Designing a nanobody against the tRNA-binding domain of methionine–tRNA ligase

The starting design is a 121-residue nanobody that lies across strands, a helix and a loop of its target, using all three CDR loops and part of its framework. The target is the tRNA-binding domain of methionine–tRNA ligase from Methanosarcina acetivorans.

Target sequence: DFAKLDIRVGKVLFVEPVKKSRKLLRVEVDIGEEKPRQLVAGMASYYTSEELVGKYVVVLANLKPAKLCGVESNGMMLAADDGGAIVAALMPDKEIKPGSRIR

Starting nanobody: EVQLVESGGGVVQPGGSLRLSCAASGFTDSIDIMYWYRQAAGIERELIASISRNGSALYVDSVKGRFTISRDNSENTMYLQMNSLRAEDTGLYYCAATVQRRGSARPTFYWGQGTLVTVSS

Residues are numbered sequentially along each chain, not by an antibody scheme. The nanobody's I33, L47, L58 and V60 cover a hydrophobic patch formed by target L13 and F14, where its S50 also hydrogen bonds to the backbone. Its D32 forms a salt bridge with target K11, and its Y37 hydrogen bonds to target S49. Nanobody Y35, T98 and F109 gather around target V53, while the middle of CDR3 reaches the target loop from D93 to E95.

All structures and outcomes here come from computer modelling, so they are plausible predictions that no experiment has checked.

1. What happens when D32G removes an acidic side chain from CDR1? Prediction: the variant is expected to be a much weaker binder than the starting design. D32 pairs with the positive charge of target K11, and with glycine there the model finds no reliable way to seat the nanobody. Losing the salt bridge is a likely cause, though glycine may also loosen the loop.

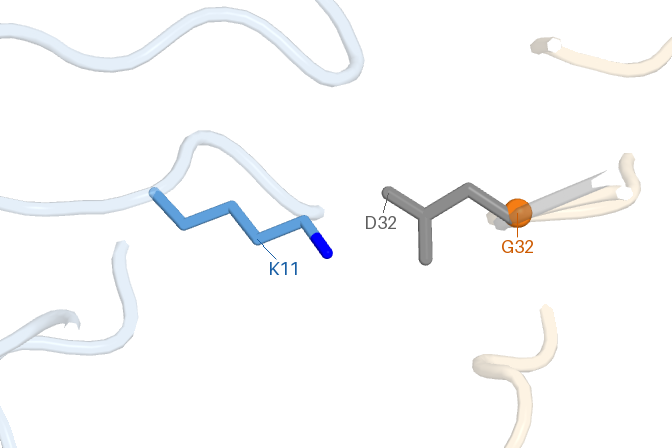
D32G overlaid on the earlier pose beside target K11, with the old side chain in gray, the new residue in orange and the target in blue. Only one of the repeated predictions is pictured each time, with dashes for its possible hydrogen bonds; the text counts only contacts that most of the models share.

2. How do I33L in CDR1 and S50D in CDR2 fare together? Prediction: a much weaker binder is expected, so the starting design stays. In that design, I33 rests on target L13, while S50 touches target F14 and hydrogen bonds to the backbone of target L13. The variant's placement is uncertain. A charged aspartate may sit poorly against this hydrophobic patch, but its effect cannot be separated from the leucine's.

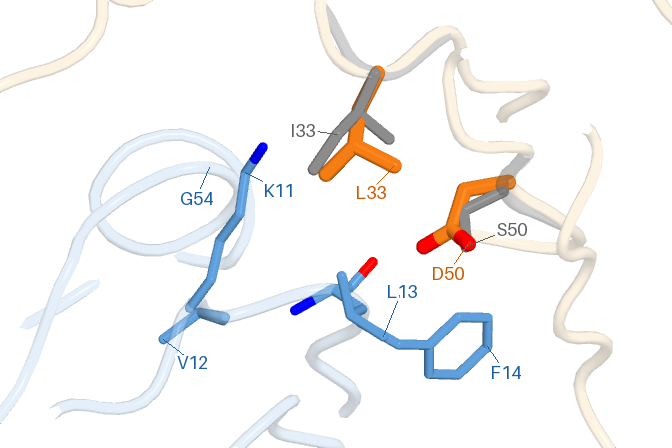
I33L and S50D overlaid on the earlier pose, near target K11, L13 and F14.

3. What about introducing rings with S50H and A105Y? Prediction: this pair is expected to bind much more weakly and is set aside. The small S50 lies against target L13 and F14, and A105 in CDR3 against target D93 and K94. No dependable arrangement emerges for the variant. Either ring could crowd its site.

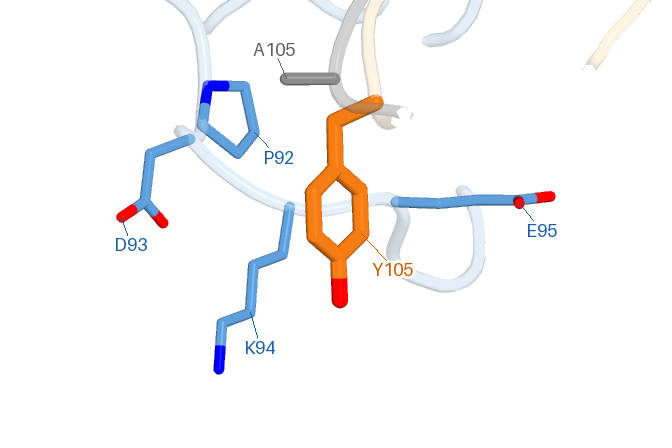
A105Y overlaid on the earlier pose, beside the target loop from P92 to E95.

4. How does CDR3 respond to Q100Y? Prediction: the expected result is a much weaker binder, and glutamine stays. Q100 lies against target E95, whereas the tyrosine's contacts are unknown because the complex cannot be modelled with confidence. A rigid ring may fit this spot less well than a flexible, polar side chain.

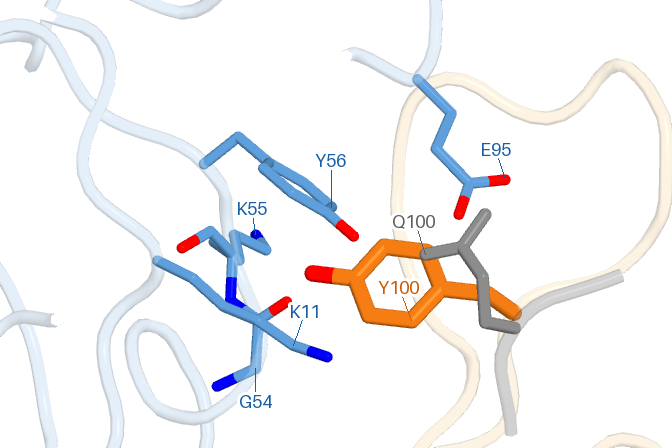
Q100Y overlaid on the earlier pose, with target G54, K55, Y56 and E95.

5. Does N54S in CDR2 make a difference? Prediction: it is expected to give a weaker binder and is dropped. The nanobody's N54 has no persistent contact with the target, and the serine variant has no well-defined position on it. The contacts do not explain this result.

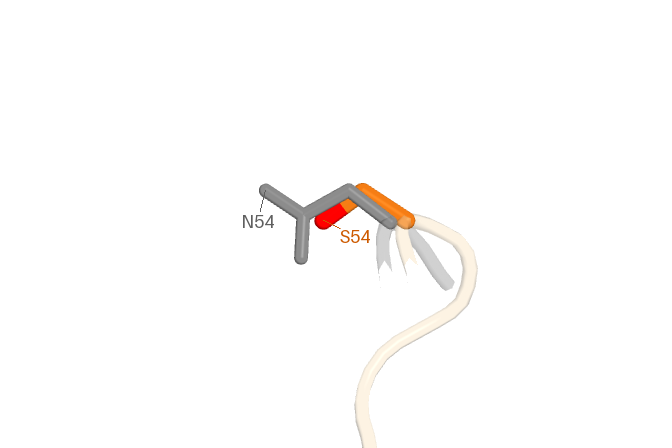
N54S overlaid on the earlier pose, with no target residue close enough to draw.

6. What does T108I do in CDR3? Prediction: the variant is expected to be a stronger binder and becomes the best design so far. Neither threonine nor isoleucine steadily touches the target, but nearby contacts shift. Nanobody Q100 moves from target E95 to target Y56, and A105 trades target D93 for target P92. The mutation may therefore act indirectly, by changing how CDR3 sits.

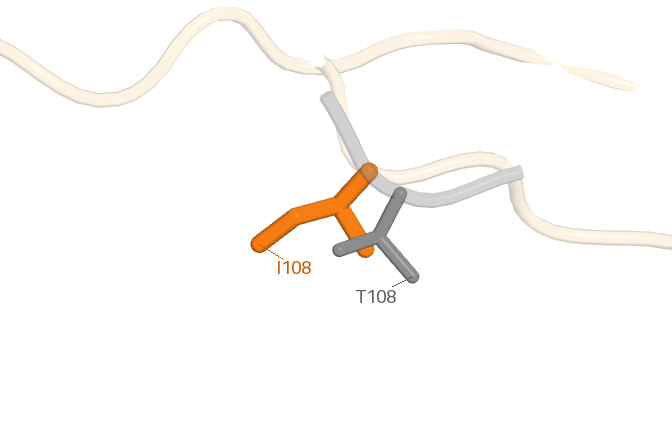
T108I, with no target residue within drawing range.

7. With T108I in place, what comes of L58V and T98D? Prediction: binding is expected to be much weaker, and neither mutation is kept. L58 spans target L13, F14 and E28, and T98 touches target V53, but the model cannot settle on a placement once both change. Valine shortens a hydrophobic side chain, while aspartate brings charge to a nonpolar contact. Either could be costly.

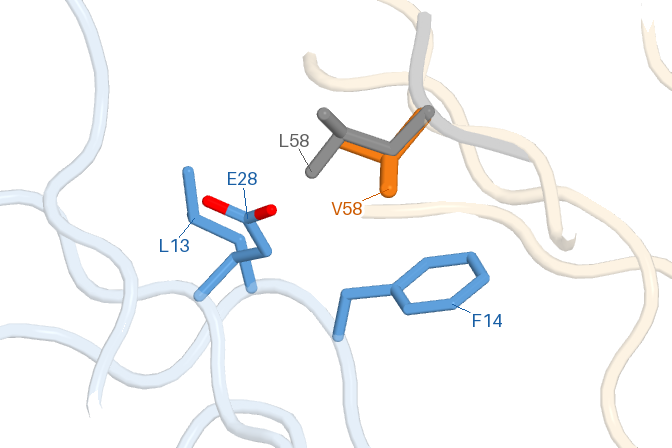
L58V overlaid on the earlier pose, with target L13, F14 and E28.

8. How does CDR3 take G103A together with F109W? Prediction: a much weaker binder is expected, leaving the best design so far unchanged. Beforehand, the backbone of G103 hydrogen bonds to target E95, and F109 lies on target E50 and V53. The new contacts are too uncertain to read. Alanine might restrict a turn that glycine allows, or tryptophan might be too bulky.

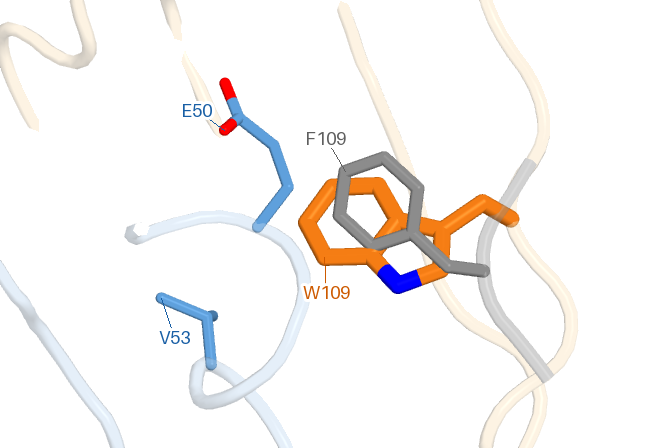
F109W beside target E50 and V53.

9. What if S52L in CDR2 is paired with A105N in CDR3? Prediction: this is expected to be a stronger binder, and both mutations join T108I. Where S52 only grazes target L13, leucine rests against it. A105 touches target P92 and K94, whereas N105 hydrogen bonds to the backbones of target Y56 and P92, lies against target Y56 and K94, and pairs its own backbone with that of target D93. Nanobody Q100 also swaps its contact with target Y56 for a hydrogen bond to the backbone of target G54. Both the hydrophobic cover and the hydrogen bonds plausibly help, in unknown shares.

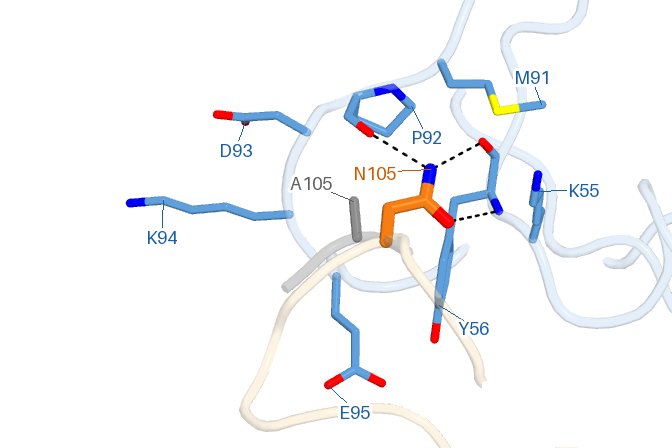
A105N among target Y56, P92, D93 and K94.

10. What does L58V do as the only new mutation? Prediction: the variant is expected to bind about as well as the best design so far, which keeps its leucine. Valine loses touch with target L13 but still meets target F14 and E28. This tolerance points to T98D as the likelier problem in variant 7, although the surrounding design has since changed.

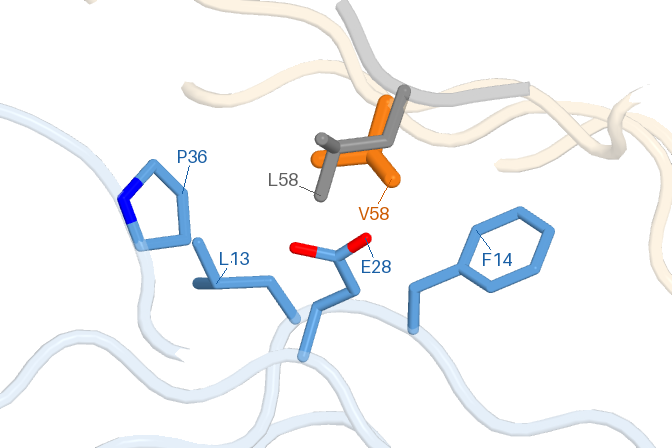
L58V with target L13, F14, E28 and P36.

11. What is the effect of S56F in CDR2? Prediction: a stronger binder is expected, and the mutation is carried forward. The serine has no steady partner, while phenylalanine reaches target P36. Aromatic rings often stack well on proline, so this probably adds useful nonpolar contact. Elsewhere, nanobody Q100 regains target Y56, and S50 slips off target F14.

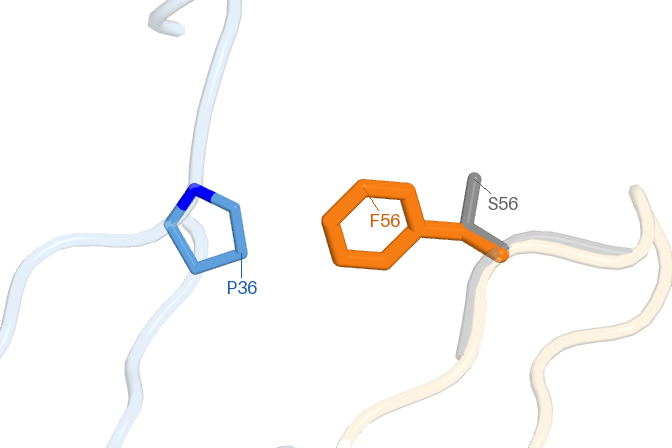
S56F and target P36.

12. How does Y35S in CDR1 compare? Prediction: it is expected to be a weaker binder, so tyrosine remains. Y35 leans on target V53, but serine makes no lasting contact. Nanobody F109 also leaves target V53, and S50 loses its hydrogen bond to the backbone of target L13. New contacts, including nanobody I33 on target V53, apparently do not make up for the missing ring.

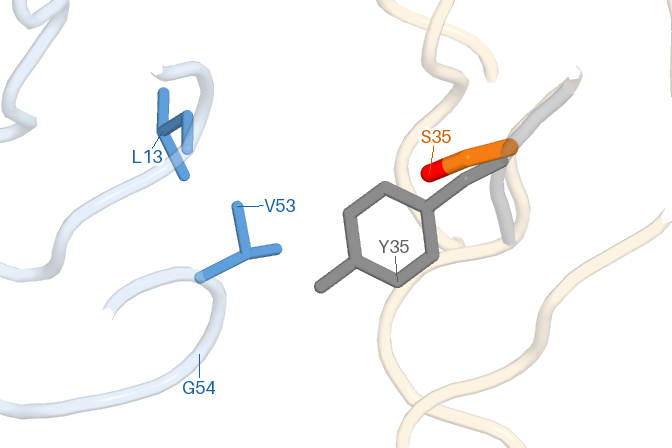
Y35S near target L13, V53 and G54.

13. What follows from combining N105F and F109I? Prediction: the variant is expected to be a much weaker binder and is not kept. F105 touches target M91, D93 and K94, but the hydrogen bonds of N105 are gone. I109 only brushes target E50 and V53, which phenylalanine covers. Both losses could matter, and they seem to outweigh a new salt bridge between nanobody R45 and target E50.

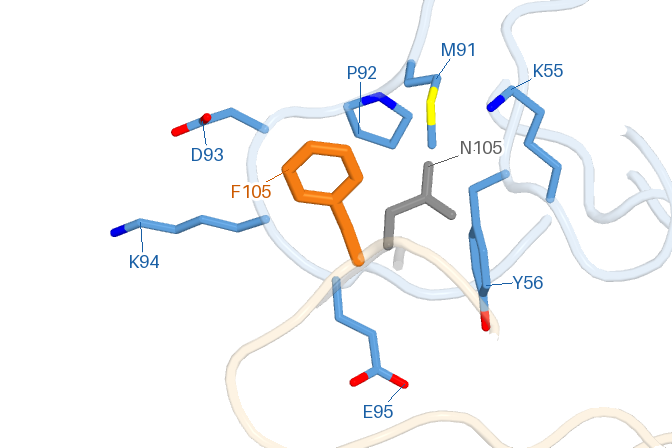
N105F with target Y56 and the target loop from M91 to E95.

14. What does Q100F change? Prediction: weaker binding is expected, and Q100 is retained. Glutamine hydrogen bonds to the backbone of target G54 and touches target Y56, while phenylalanine lies against target E95 instead. Nanobody N105 also loses its hydrogen bonds to target Y56 and D93. Together with Q100Y, this suggests that an aromatic ring here disturbs the fit of CDR3.

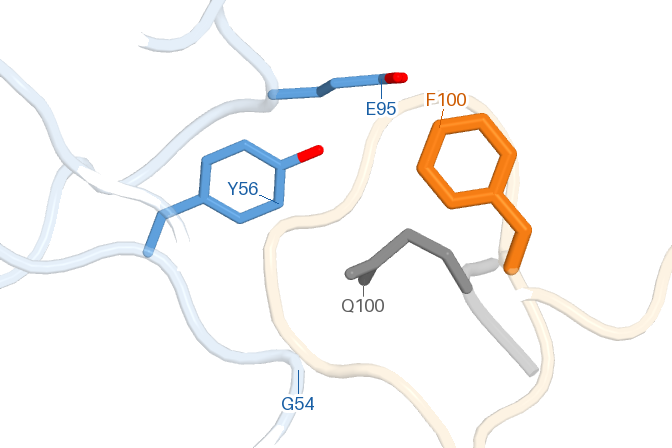
Q100F with target G54, Y56 and E95.

15. How does the design fare with I33Y in CDR1? Prediction: it is expected to be a much weaker binder, so isoleucine stays. Tyrosine keeps the contact with target L13 and adds target K11. However, nanobody Y37 loses its hydrogen bond to target S49, and N105 parts from target Y56. The larger side chain may shift the whole nanobody, gaining a local contact at the expense of distant ones.

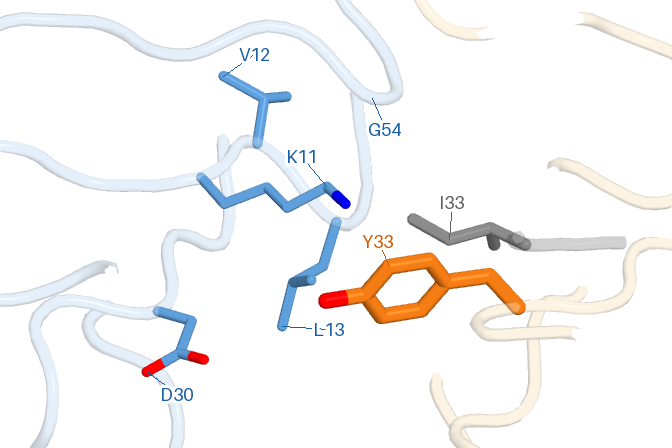
I33Y near target K11, V12 and L13.

16. What happens with L58D and F109M together? Prediction: a much weaker binder is expected, and neither mutation is adopted. Unlike leucine, D58 misses target L13 and puts a negative charge near target E28, though it still touches target F14. M109 keeps target V53 but loses target E50, and nanobody S50 gives up its hydrogen bond to target L13. Charge repulsion is a plausible contributor, but the methionine may share the blame.

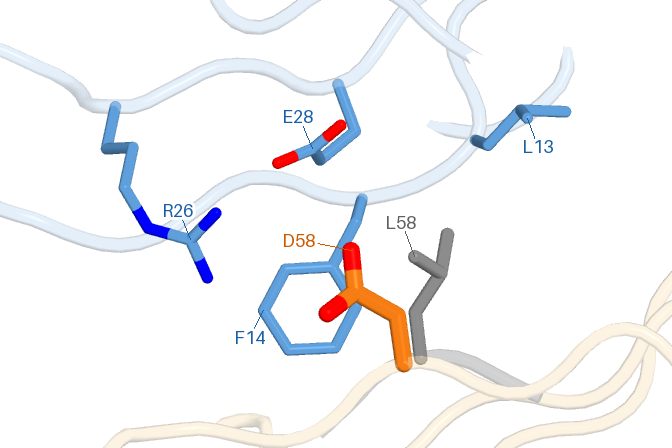
L58D with target L13, F14, R26 and E28.

17. What does P107T do in CDR3? Prediction: the variant is expected to be a weaker binder, and proline is kept. P107 rests on target K55. Threonine preserves that contact and also touches target G54, hydrogen bonding to its backbone, but nanobody N105 loses its backbone pairing with target D93. Proline's rigidity may do more for the loop than the added bond does.

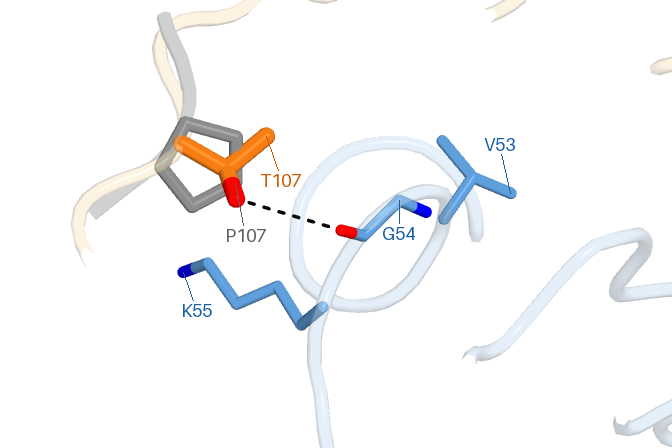
P107T beside target V53, G54 and K55.

The best design overall is variant 11, which carries S52L, S56F, A105N and T108I. It is expected to be a much stronger binder than the starting design, and its interface is modelled with confidence.

Final nanobody: EVQLVESGGGVVQPGGSLRLSCAASGFTDSIDIMYWYRQAAGIERELIASILRNGFALYVDSVKGRFTISRDNSENTMYLQMNSLRAEDTGLYYCAATVQRRGSNRPIFYWGQGTLVTVSS

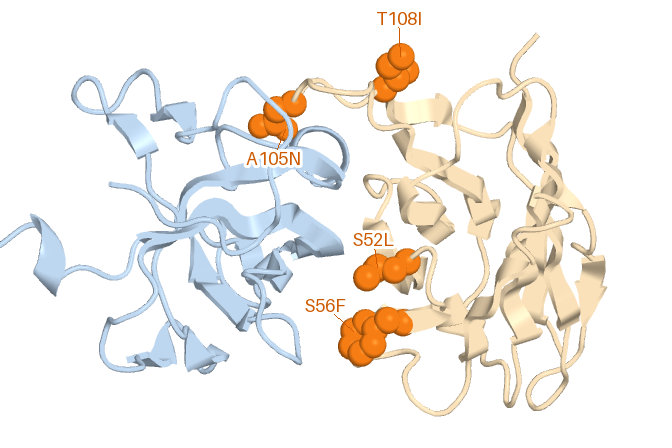
The whole final complex, with the target in pale blue, the nanobody in pale orange and the side chains that differ from the start as orange spheres.

So what does this target want from a binder? The predictions favor well-fitted hydrophobic cover for target L13 and F14, supplied by nanobody I33, L47, L52, L58 and V60, with valine tolerated at 58. They also favor aromatic rings at nanobody positions 35 and 109 against target V53, and at 56 against target P36.

Among polar contacts, they favor an acidic D32 opposite target K11, Y37 bonding to target S49, and neutral side chains that hydrogen bond to the target's backbone: a small S50 and the amides Q100 and N105. Nanobody P107 and I108 appear to help by shaping CDR3. The evidence for nanobody positions 50, 52, 105 and 109 is less direct, since they change only in pairs of mutations.

On the nanobody, the predictions argue against aromatic rings at 33 or 100, cutting back the side chains at 32 or 35, and serine at 54. More tentatively, they disfavor aspartate at 50, 58 or 98, all beside hydrophobic target residues, and bulky rings at 105. A new contact looks most useful when it leaves the existing hydrogen bonds to the target's backbone intact.